The starting design was a 64-residue minibinder that laid two helices and their connecting loop against D,D-heptose 1,7-bisphosphate phosphatase from Bacteroidota.

Target sequence: MNKAVFLDRDGVINRDPGDYTKNWREFEFNDDVIDVLKEFQDAGFKLIIITNQGGIAKGLYSQEDYDHLTKNMLEVMSRNNLEISEVYFSPHHDDYSRSISRKPDSLLFERALYKYDIDPLQSFIIGDKERDIFAGEKVGVKGVLIPVNGSLQEVKNRILKS

Starting binder: MDETLREELREVVEELKKYPPKHTRRRGKKRLKEYVKEYMKNGDDYDEDDIKFLEEMLEEIDNI

Here is the predicted structure of the unmutated complex.
């Protein structure tokens, strides 16, 4: 079985300015993210992104905007020798439809566990919201809560020395 | 029921057939059936076609 670090996107990988990140122009990597994710990868963790993108359901940005942002984000990470195994997203919002793909429900964690043969007991979820932690812990993945836009340097040893 | 959600459930079933080793597949079948049954319970506004779709997914999962 493999081990993984699951990551929220907004407020963890990219800066959350207190509003939706609607397109690539608004996207900015948080400090330290690329460097710390390289350390996780070098330690043998798969890297998997799980993100709620309810702005799509709200009509604040399109699927095409999200796809373009995601493609560019992954290109930058790849140029820095990061391999993201997969980006899972939920386009749903409870105001419009209920979906078990939206955190704190755990469908997207279950998909990753099955597809990549992941041991949840050797794996972690890093998020800036309690719903990220609840979603991962429901399936046995250990939660690491950070402040929004918090540095991954502050928590990396909880993962690397576990 | 949203067609995006239907597509998502179909994808999960196909992934479960294709990727995991046998022991992970057995666990995944159990968990996915629980999620589908939860949808059936919580879908007060699901019509007859939605229920039929979810029942077909349960049957497909059983056959993995």
């Amino acid at each position: 079985m493999n081990k993984a670090v699951f990551l929220d996107r907004d407020g963890v990988i990219n800066r959350d300015p207190g509003d939706y990140t609607k397109n690539w122009r608004e996207f900015e990597f948080n400090d330290d993210v690329i460097d710390v994710l390289k350390e996780f990868q070098d330690a043998g963790f798969k890297l998997i992104i799980i993100t709620n993108q309810g702005g799509i359901a709200k009509g604040l940005y399109s699927q095409e905007d999200y796809d373009h942002l995601t493609k560019n984000m992954l290109e930058v990470m790849s140029r820095n020798n990061l391999e993201i195994s997969e980006v899972y997203f939920s386009p749903h919002h409870d105001d419009y439809s209920r979906s078990i793909s939206r955190k704190p429900d755990s469908l997207l964690f279950e998909r990753a566990l099955y597809k990549y043969d992941i041991d949840p007991l050797q794996s972690f979820i890093i998020g800036d919201k309690e719903r990220d932690i609840f979603a991962g812990e429901k399936v046995g993945v250990k939660g690491v809560l950070i402040p929004v836009n918090g540095s991954l340097q502050e928590v990396k040893n909880r993962i690397l020395k576990s | 029921m949203d067609e995006t959600l239907r597509e998502e459930l179909r994808e999960v079933v196909e992934e479960l057939k294709k990727y995991p080793p046998k022991h992970t597949r057995r666990r995944g079948k159990k968990r996915l059936k629980e999620y589908v049954k939860e949808y059936m319970k919580n879908g007060d506004d699901y019509d007859e076609d939605d229920i039929k779709f979810l029942e077909e997914m349960l049957e497909e999962i059983d056959n993995i």

On binder helix 1, Glu8 hydrogen-bonded to target Ser101, Glu11 and Glu15 formed salt bridges with target Arg111, and Leu16 rested on target Tyr114. The loop reached target Lys115 and Asp117, while helix 2 covered target Arg98, Ile100 and Glu110. All structures and binding outcomes here were computed, not measured. Each variant was built on the incumbent, the best design so far, and every replacement was in the binder.

The sequence containing tyrosine 19 to aspartate and tyrosine 35 to glycine was predicted to bind more loosely. Loop residue Tyr19 had leaned on target Lys115, and Tyr35 on helix 2 had covered target Ile100, Ser106 and Glu110. Neither replacement kept a lasting contact, and glycine may also have loosened the helix. The starting design stayed.

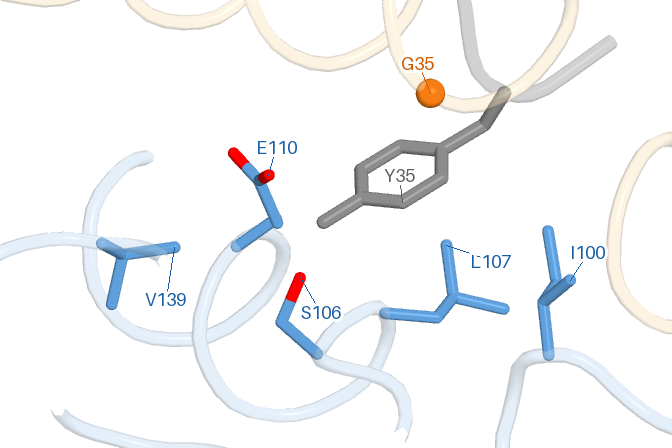
Tyrosine 35 to glycine, with the old side chain gray, the new residue orange, and target residues including Ile100, Ser106 and Glu110 blue. These views use one predicted model apiece and draw its polar contacts as dashes; the text goes by what most predictions agree on, which may be fewer bonds.

Carrying glutamate 15 to aspartate and glycine 28 to leucine, the binder was expected to attach about as firmly, so the incumbent stood. Asp15 kept the salt bridge to target Arg111, and Leu28 on helix 2 settled against target Tyr114. The loop lost contacts with target Asp117, perhaps offsetting the added packing.

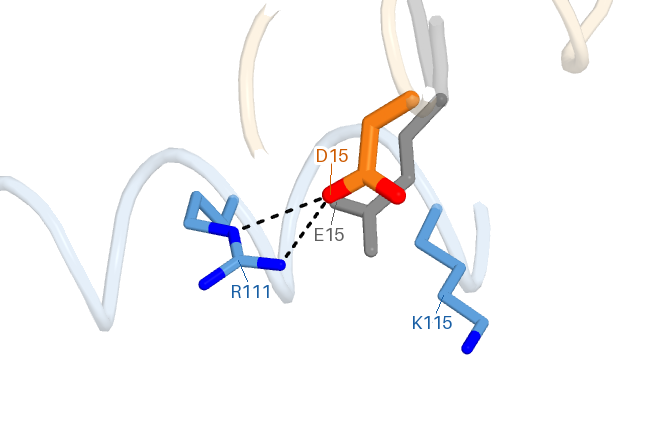
Glutamate 15 to aspartate, beside target Arg111 and Lys115.

With leucine 16 to methionine, glycine 28 to arginine, leucine 32 to isoleucine and asparagine 42 to threonine, the modelled binder appeared to bind more tightly. Where glycine had offered almost nothing, Arg28 lay across target Leu113 and Tyr114 and paired with target Glu110. Arginine suits such a patch, having a long stem for packing and a positive tip for the acid. Met16 added a backbone hydrogen bond to target Tyr114. At two previously marginal helix 2 positions, Ile32 met target Glu110 and Thr42 hydrogen-bonded to target Arg98. All four were carried forward, their separate contributions unknown.

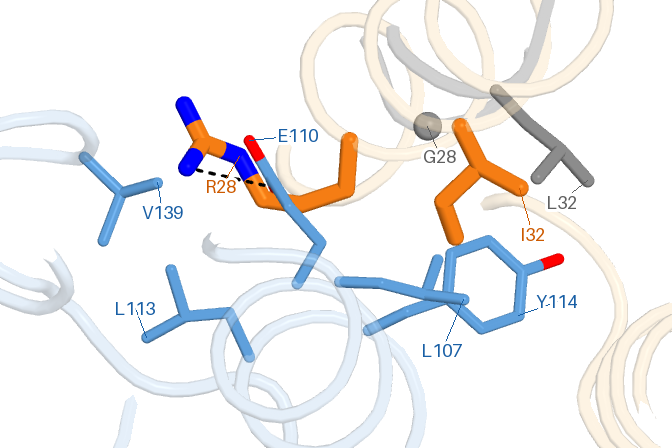
Glycine 28 to arginine and leucine 32 to isoleucine, near target Leu107, Glu110, Leu113 and Tyr114.

The variant containing isoleucine 32 to threonine was predicted to bind more loosely and was dropped. Ile32 had pressed against target Glu110, whereas threonine found no regular partner. Since this was a lone replacement, it suggests that the position benefits from a larger, less polar side chain.

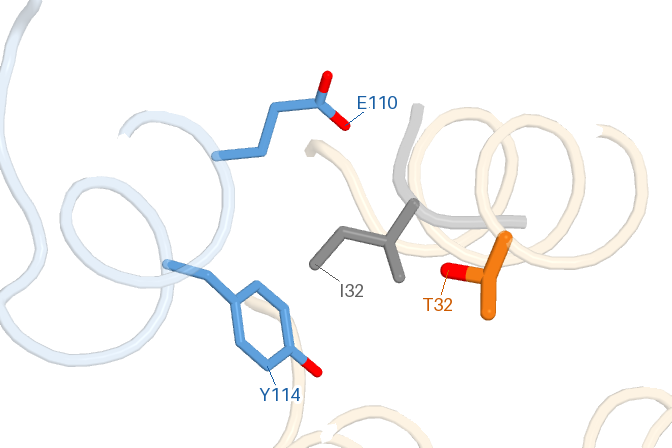
Isoleucine 32 to threonine, with target Glu110 and Tyr114.

Carrying leucine 5 to phenylalanine and glutamate 15 to lysine, the binder was expected to attach far less firmly. Leu5, early in helix 1, had only grazed target His92 and Arg98, but Glu15 had bridged target Arg111 and Lys115. Lysine there would plausibly be repelled, although the variant could not be placed reliably enough to tell. Neither replacement was kept.

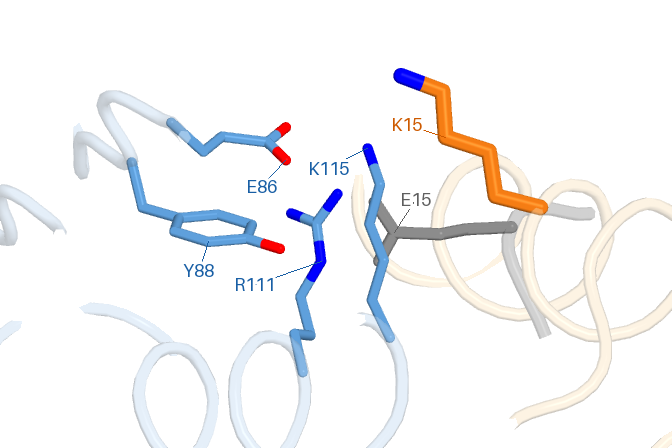
Glutamate 15 to lysine, superimposed on the earlier design's pose near target Arg111 and Lys115.

With glutamate 8 to leucine and glutamate 15 to valine, the binder appeared to bind far less tightly in the prediction, and the incumbent remained. Leu8 still touched target Ser101, and Val15 target Lys115. However, Glu8's hydrogen bonds to target His92 and Ser101 were gone, along with Glu15's salt bridges. Greasy contact was apparently a poor substitute on this polar surface.

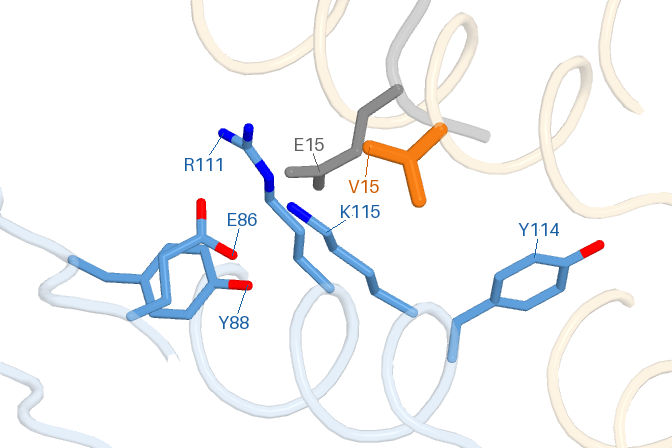
Glutamate 15 to valine, among target Glu86, Tyr88, Arg111 and Lys115.

The sequence containing glutamate 8 to arginine and leucine 9 to glutamate was computed to bind much more loosely and was discarded. Its placement was too uncertain to read contacts from. Arginine may have disrupted the bonds to target His92 and Ser101, while Glu9 put a charge where leucine had skimmed the nonpolar target Ile100.

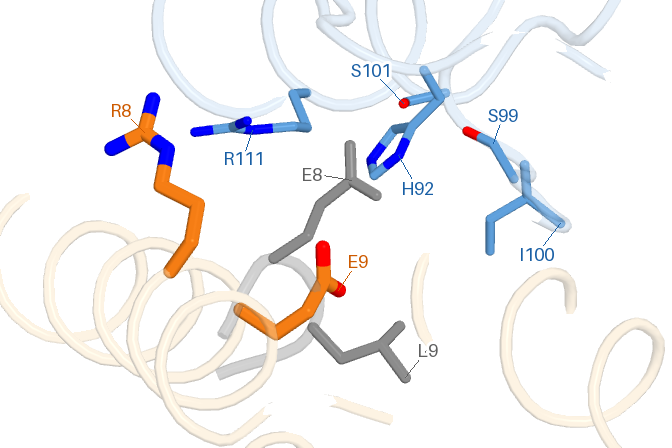
Glutamate 8 to arginine and leucine 9 to glutamate, overlaid on the earlier pose by target His92, Ile100 and Ser101.

Carrying leucine 9 to phenylalanine, arginine 25 to methionine, arginine 31 to isoleucine and tyrosine 46 to arginine, the binder was predicted to attach far less firmly. Phe9 gained packing against target Ile100, but the others gave up polar links: helix 2's Arg25 to the backbone of target Tyr114 and Lys115, Arg31 to target Glu110, and loop residue Tyr46 to target Arg98. Any of those losses could have mattered, and the set was dropped.

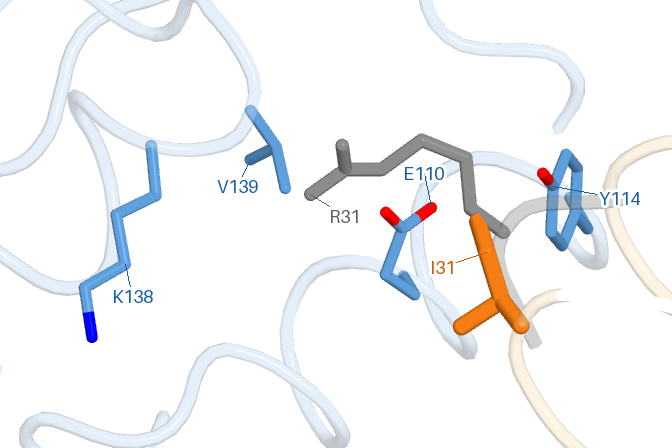
Arginine 31 to isoleucine, near target Glu110 and Tyr114.

With lysine 29 to leucine and glycine 43 to alanine, modelled binding appeared less tight, so neither was adopted. Leu29 on helix 2 made fuller contact with target Tyr114 than lysine had, while Ala43 lost the loop glycine's faint touch on target Arg98. The contacts did not explain the decline.

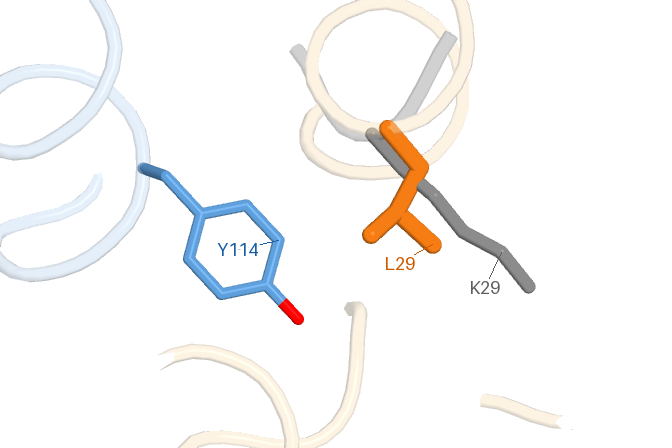
Lysine 29 to leucine, beside target Tyr114.

The variant containing glutamate 8 to aspartate and tyrosine 19 to phenylalanine bound more loosely in the prediction and was set aside. Asp8 kept the charge but lost the hydrogen bonds to target His92 and Ser101, probably for lack of reach. Phe19 retained the backbone hydrogen bond to target Tyr114 but no longer nestled against target Tyr114 and Lys115.

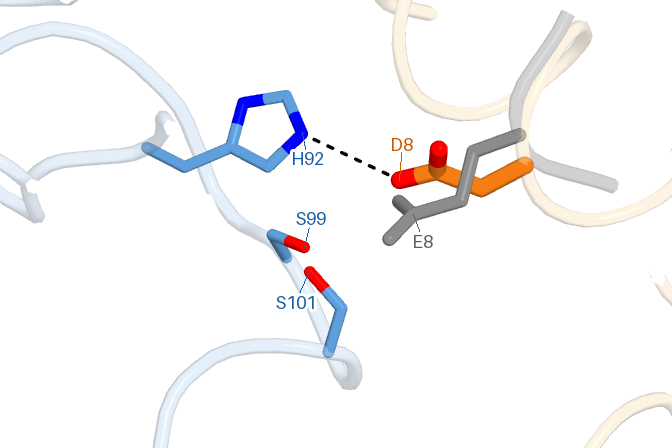
Glutamate 8 to aspartate, with target His92, Ser99 and Ser101.

Carrying leucine 9 to phenylalanine and valine 12 to histidine, the binder was expected to attach much less firmly, leaving the incumbent in place. Val12 on helix 1 had sat against target Arg111, with Leu9 just reaching target Ile100. Two bulky rings may have crowded this face, but no dependable arrangement emerged to confirm that.

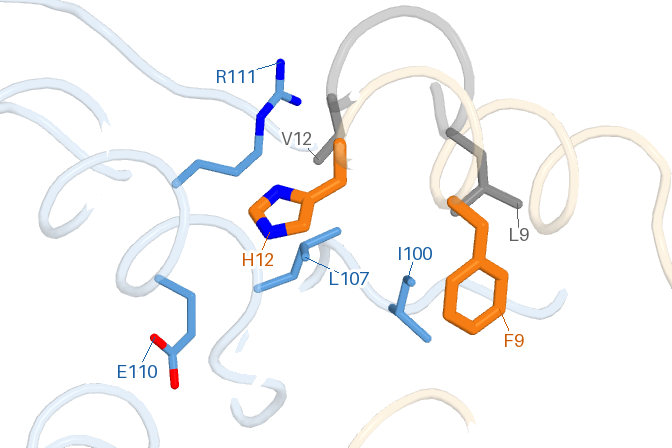
Leucine 9 to phenylalanine and valine 12 to histidine, mapped onto the earlier pose near target Ile100, Leu107 and Arg111.

With lysine 29 to isoleucine and isoleucine 32 to arginine, the modelled binder appeared to bind less tightly and was not retained. Ile29 lost lysine's slight contact with target Tyr114. Arg32 kept the packing against target Glu110, added a salt bridge to it and reached target Tyr114. Meanwhile, Val12 and Glu15 lost packing against target Arg111 and Lys115, respectively, so a local gain may have come at helix 1's expense.

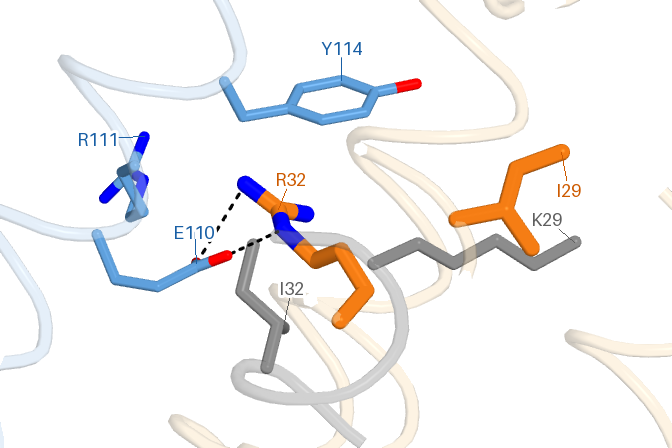
Lysine 29 to isoleucine and isoleucine 32 to arginine, with target Glu110, Arg111 and Tyr114.

The sequence containing arginine 25 to alanine and tyrosine 39 to phenylalanine was predicted to bind more tightly and became the incumbent. On helix 2, Phe39 preserved the ring's contacts with target Arg98 and Ile100 and added a backbone hydrogen bond to that arginine. Ala25 surrendered the bonds to the target backbone, yet Glu15 gained a hydrogen bond to target Tyr88. The binder may have seated differently, though neither replacement could be credited alone.

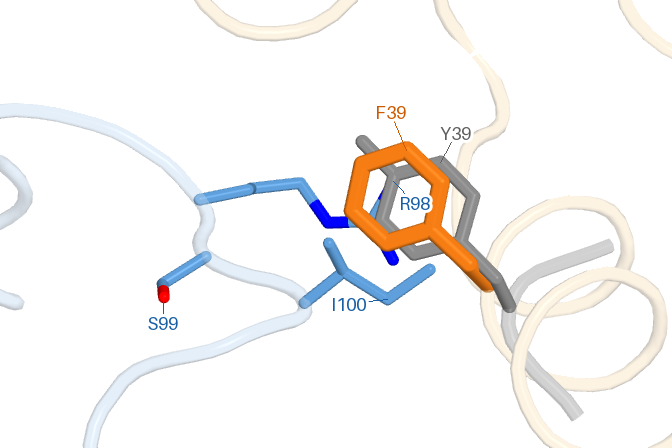
Tyrosine 39 to phenylalanine, beside target Arg98, Ser99 and Ile100.

Carrying aspartate 2 to glutamate, valine 12 to leucine, tyrosine 19 to leucine and arginine 28 to asparagine, the binder was computed to attach far less firmly. Position 2, near the N-terminus, stayed peripheral, while Leu12 and Leu19 added packing against target Leu107 and Tyr114, respectively. The short, neutral Asn28 lost the salt bridge to target Glu110 and the packing across target Leu113 and Tyr114. That was a plausible but unisolated cause, and all four were dropped.

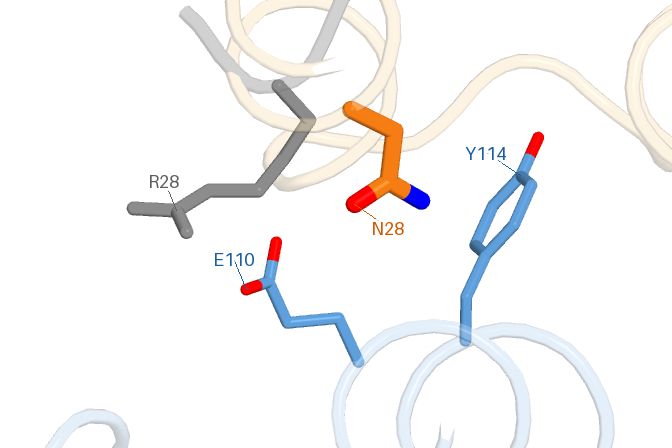
Arginine 28 to asparagine near target Glu110 and Tyr114, with the old binder overlaid on the new pose.

With aspartate 2 to threonine and tyrosine 35 to isoleucine, predicted binding appeared tighter, and both were carried forward. Thr2, like aspartate, only brushed target Ser97. Tyr35 had hydrogen-bonded to the backbone of target Ser106 and touched target Leu107, whereas Ile35 fitted against target Ile100 and Leu107. A branched hydrocarbon plausibly suited that nonpolar pair better.

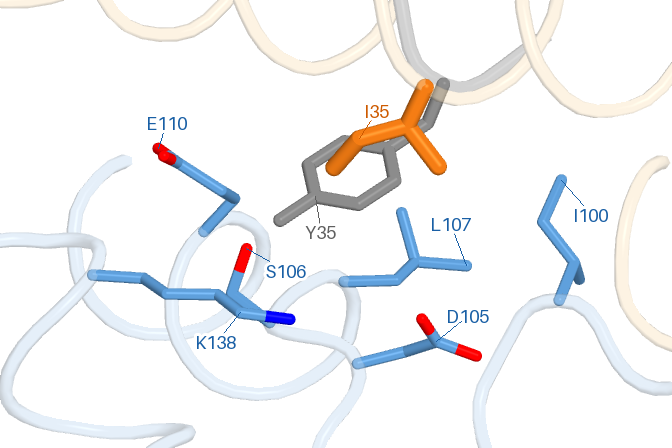
Tyrosine 35 to isoleucine, among target Ile100, Ser106 and Leu107.

The variant containing phenylalanine 39 to tyrosine, a reversion, was predicted to bind more tightly and became the incumbent. Either residue lay against target Arg98 and Ile100 and made the same backbone hydrogen bond, though tyrosine lost contact with target Ser99. Target Arg98 also traded a hydrogen bond with binder Tyr46 for a salt bridge with binder Asp45, which may have helped. The result hints that the earlier gain did not depend on phenylalanine, although the surrounding sequence had changed.

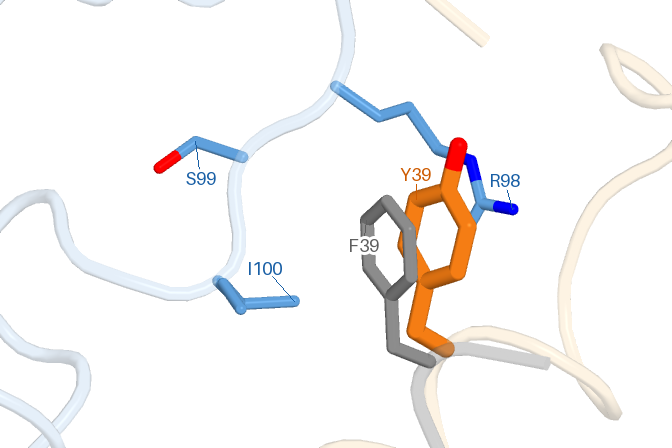
Phenylalanine 39 to tyrosine, beside target Arg98, Ser99 and Ile100.

Carrying threonine 2 to glutamate, glutamate 8 to aspartate, methionine 16 to phenylalanine and arginine 28 to lysine, the binder was expected to attach far less firmly and was discarded. No trustworthy placement emerged. Thr2 had been peripheral, but Glu8 had held target His92 and Ser101, Met16 target Tyr114, and Arg28 target Glu110. Preserving charge or hydrophobicity at those three sites may not have been enough without the same shape.

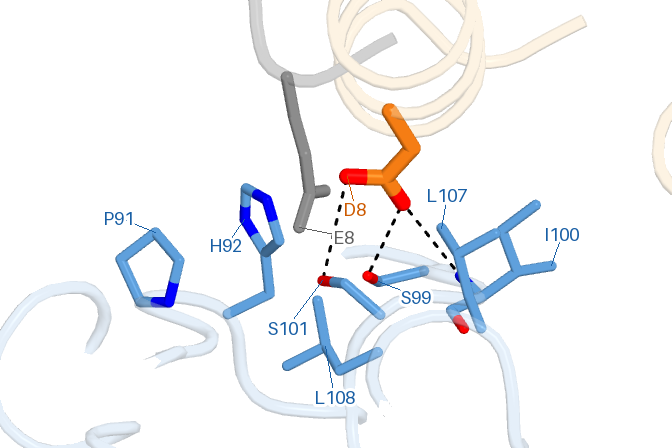
Glutamate 8 to aspartate, near target His92, Ile100 and Ser101.

With glutamate 11 to leucine and tyrosine 19 to glutamate, the modelled binder appeared to bind less tightly, so the incumbent stood. Leu11 could not reproduce the salt bridge to target Arg111. Glu19 still touched target Lys115 but formed no salt bridge with it, and lost the backbone hydrogen bond to target Tyr114.

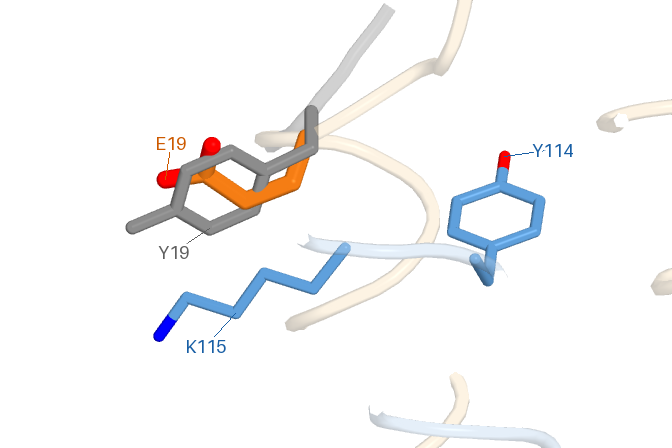
Tyrosine 19 to glutamate, with target Tyr114 and Lys115.

The best design overall was the one that restored Tyr39, with a confidently modelled interface and far better predicted binding than the start. It differed from the start by Thr2, Met16, Ala25, Arg28, Ile32, Ile35 and Thr42.

Final binder: MTETLREELREVVEEMKKYPPKHTARRRKKRIKEIVKEYMKTGDDYDEDDIKFLEEMLEEIDNI

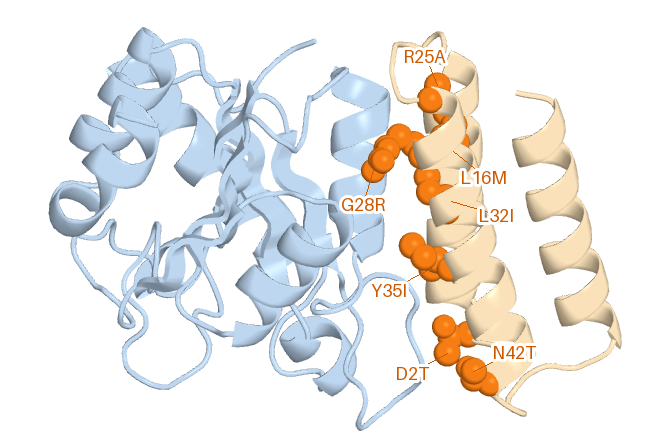
The final complex, with the target pale blue, the binder pale orange, and side chains that differ from the start as orange spheres.

For this target, the predictions favor an acidic face on binder helix 1: Glu8 reaching target His92 and Ser101, Glu11 pairing with target Arg111, and Glu15 bridging target Arg111 and Lys115. Beside these belong a compact Val12, plus Met16 and Tyr19 around target Tyr114. On helix 2 they favor Arg28 and Arg31 against target Glu110, isoleucines at 32 and 35 over target Leu107, and Tyr39 against target Arg98 and Ile100, with polar Thr42 and loop residue Asp45 also engaging that arginine.

Only the preferences for isoleucine over threonine at 32 and tyrosine over phenylalanine at 39 were isolated, so the rest are inferences from combined replacements. With that caveat, the predictions argue against neutralizing or reversing the helix 1 acids, shortening Glu8, enlarging Val12, or giving up the arginines that meet target Glu110.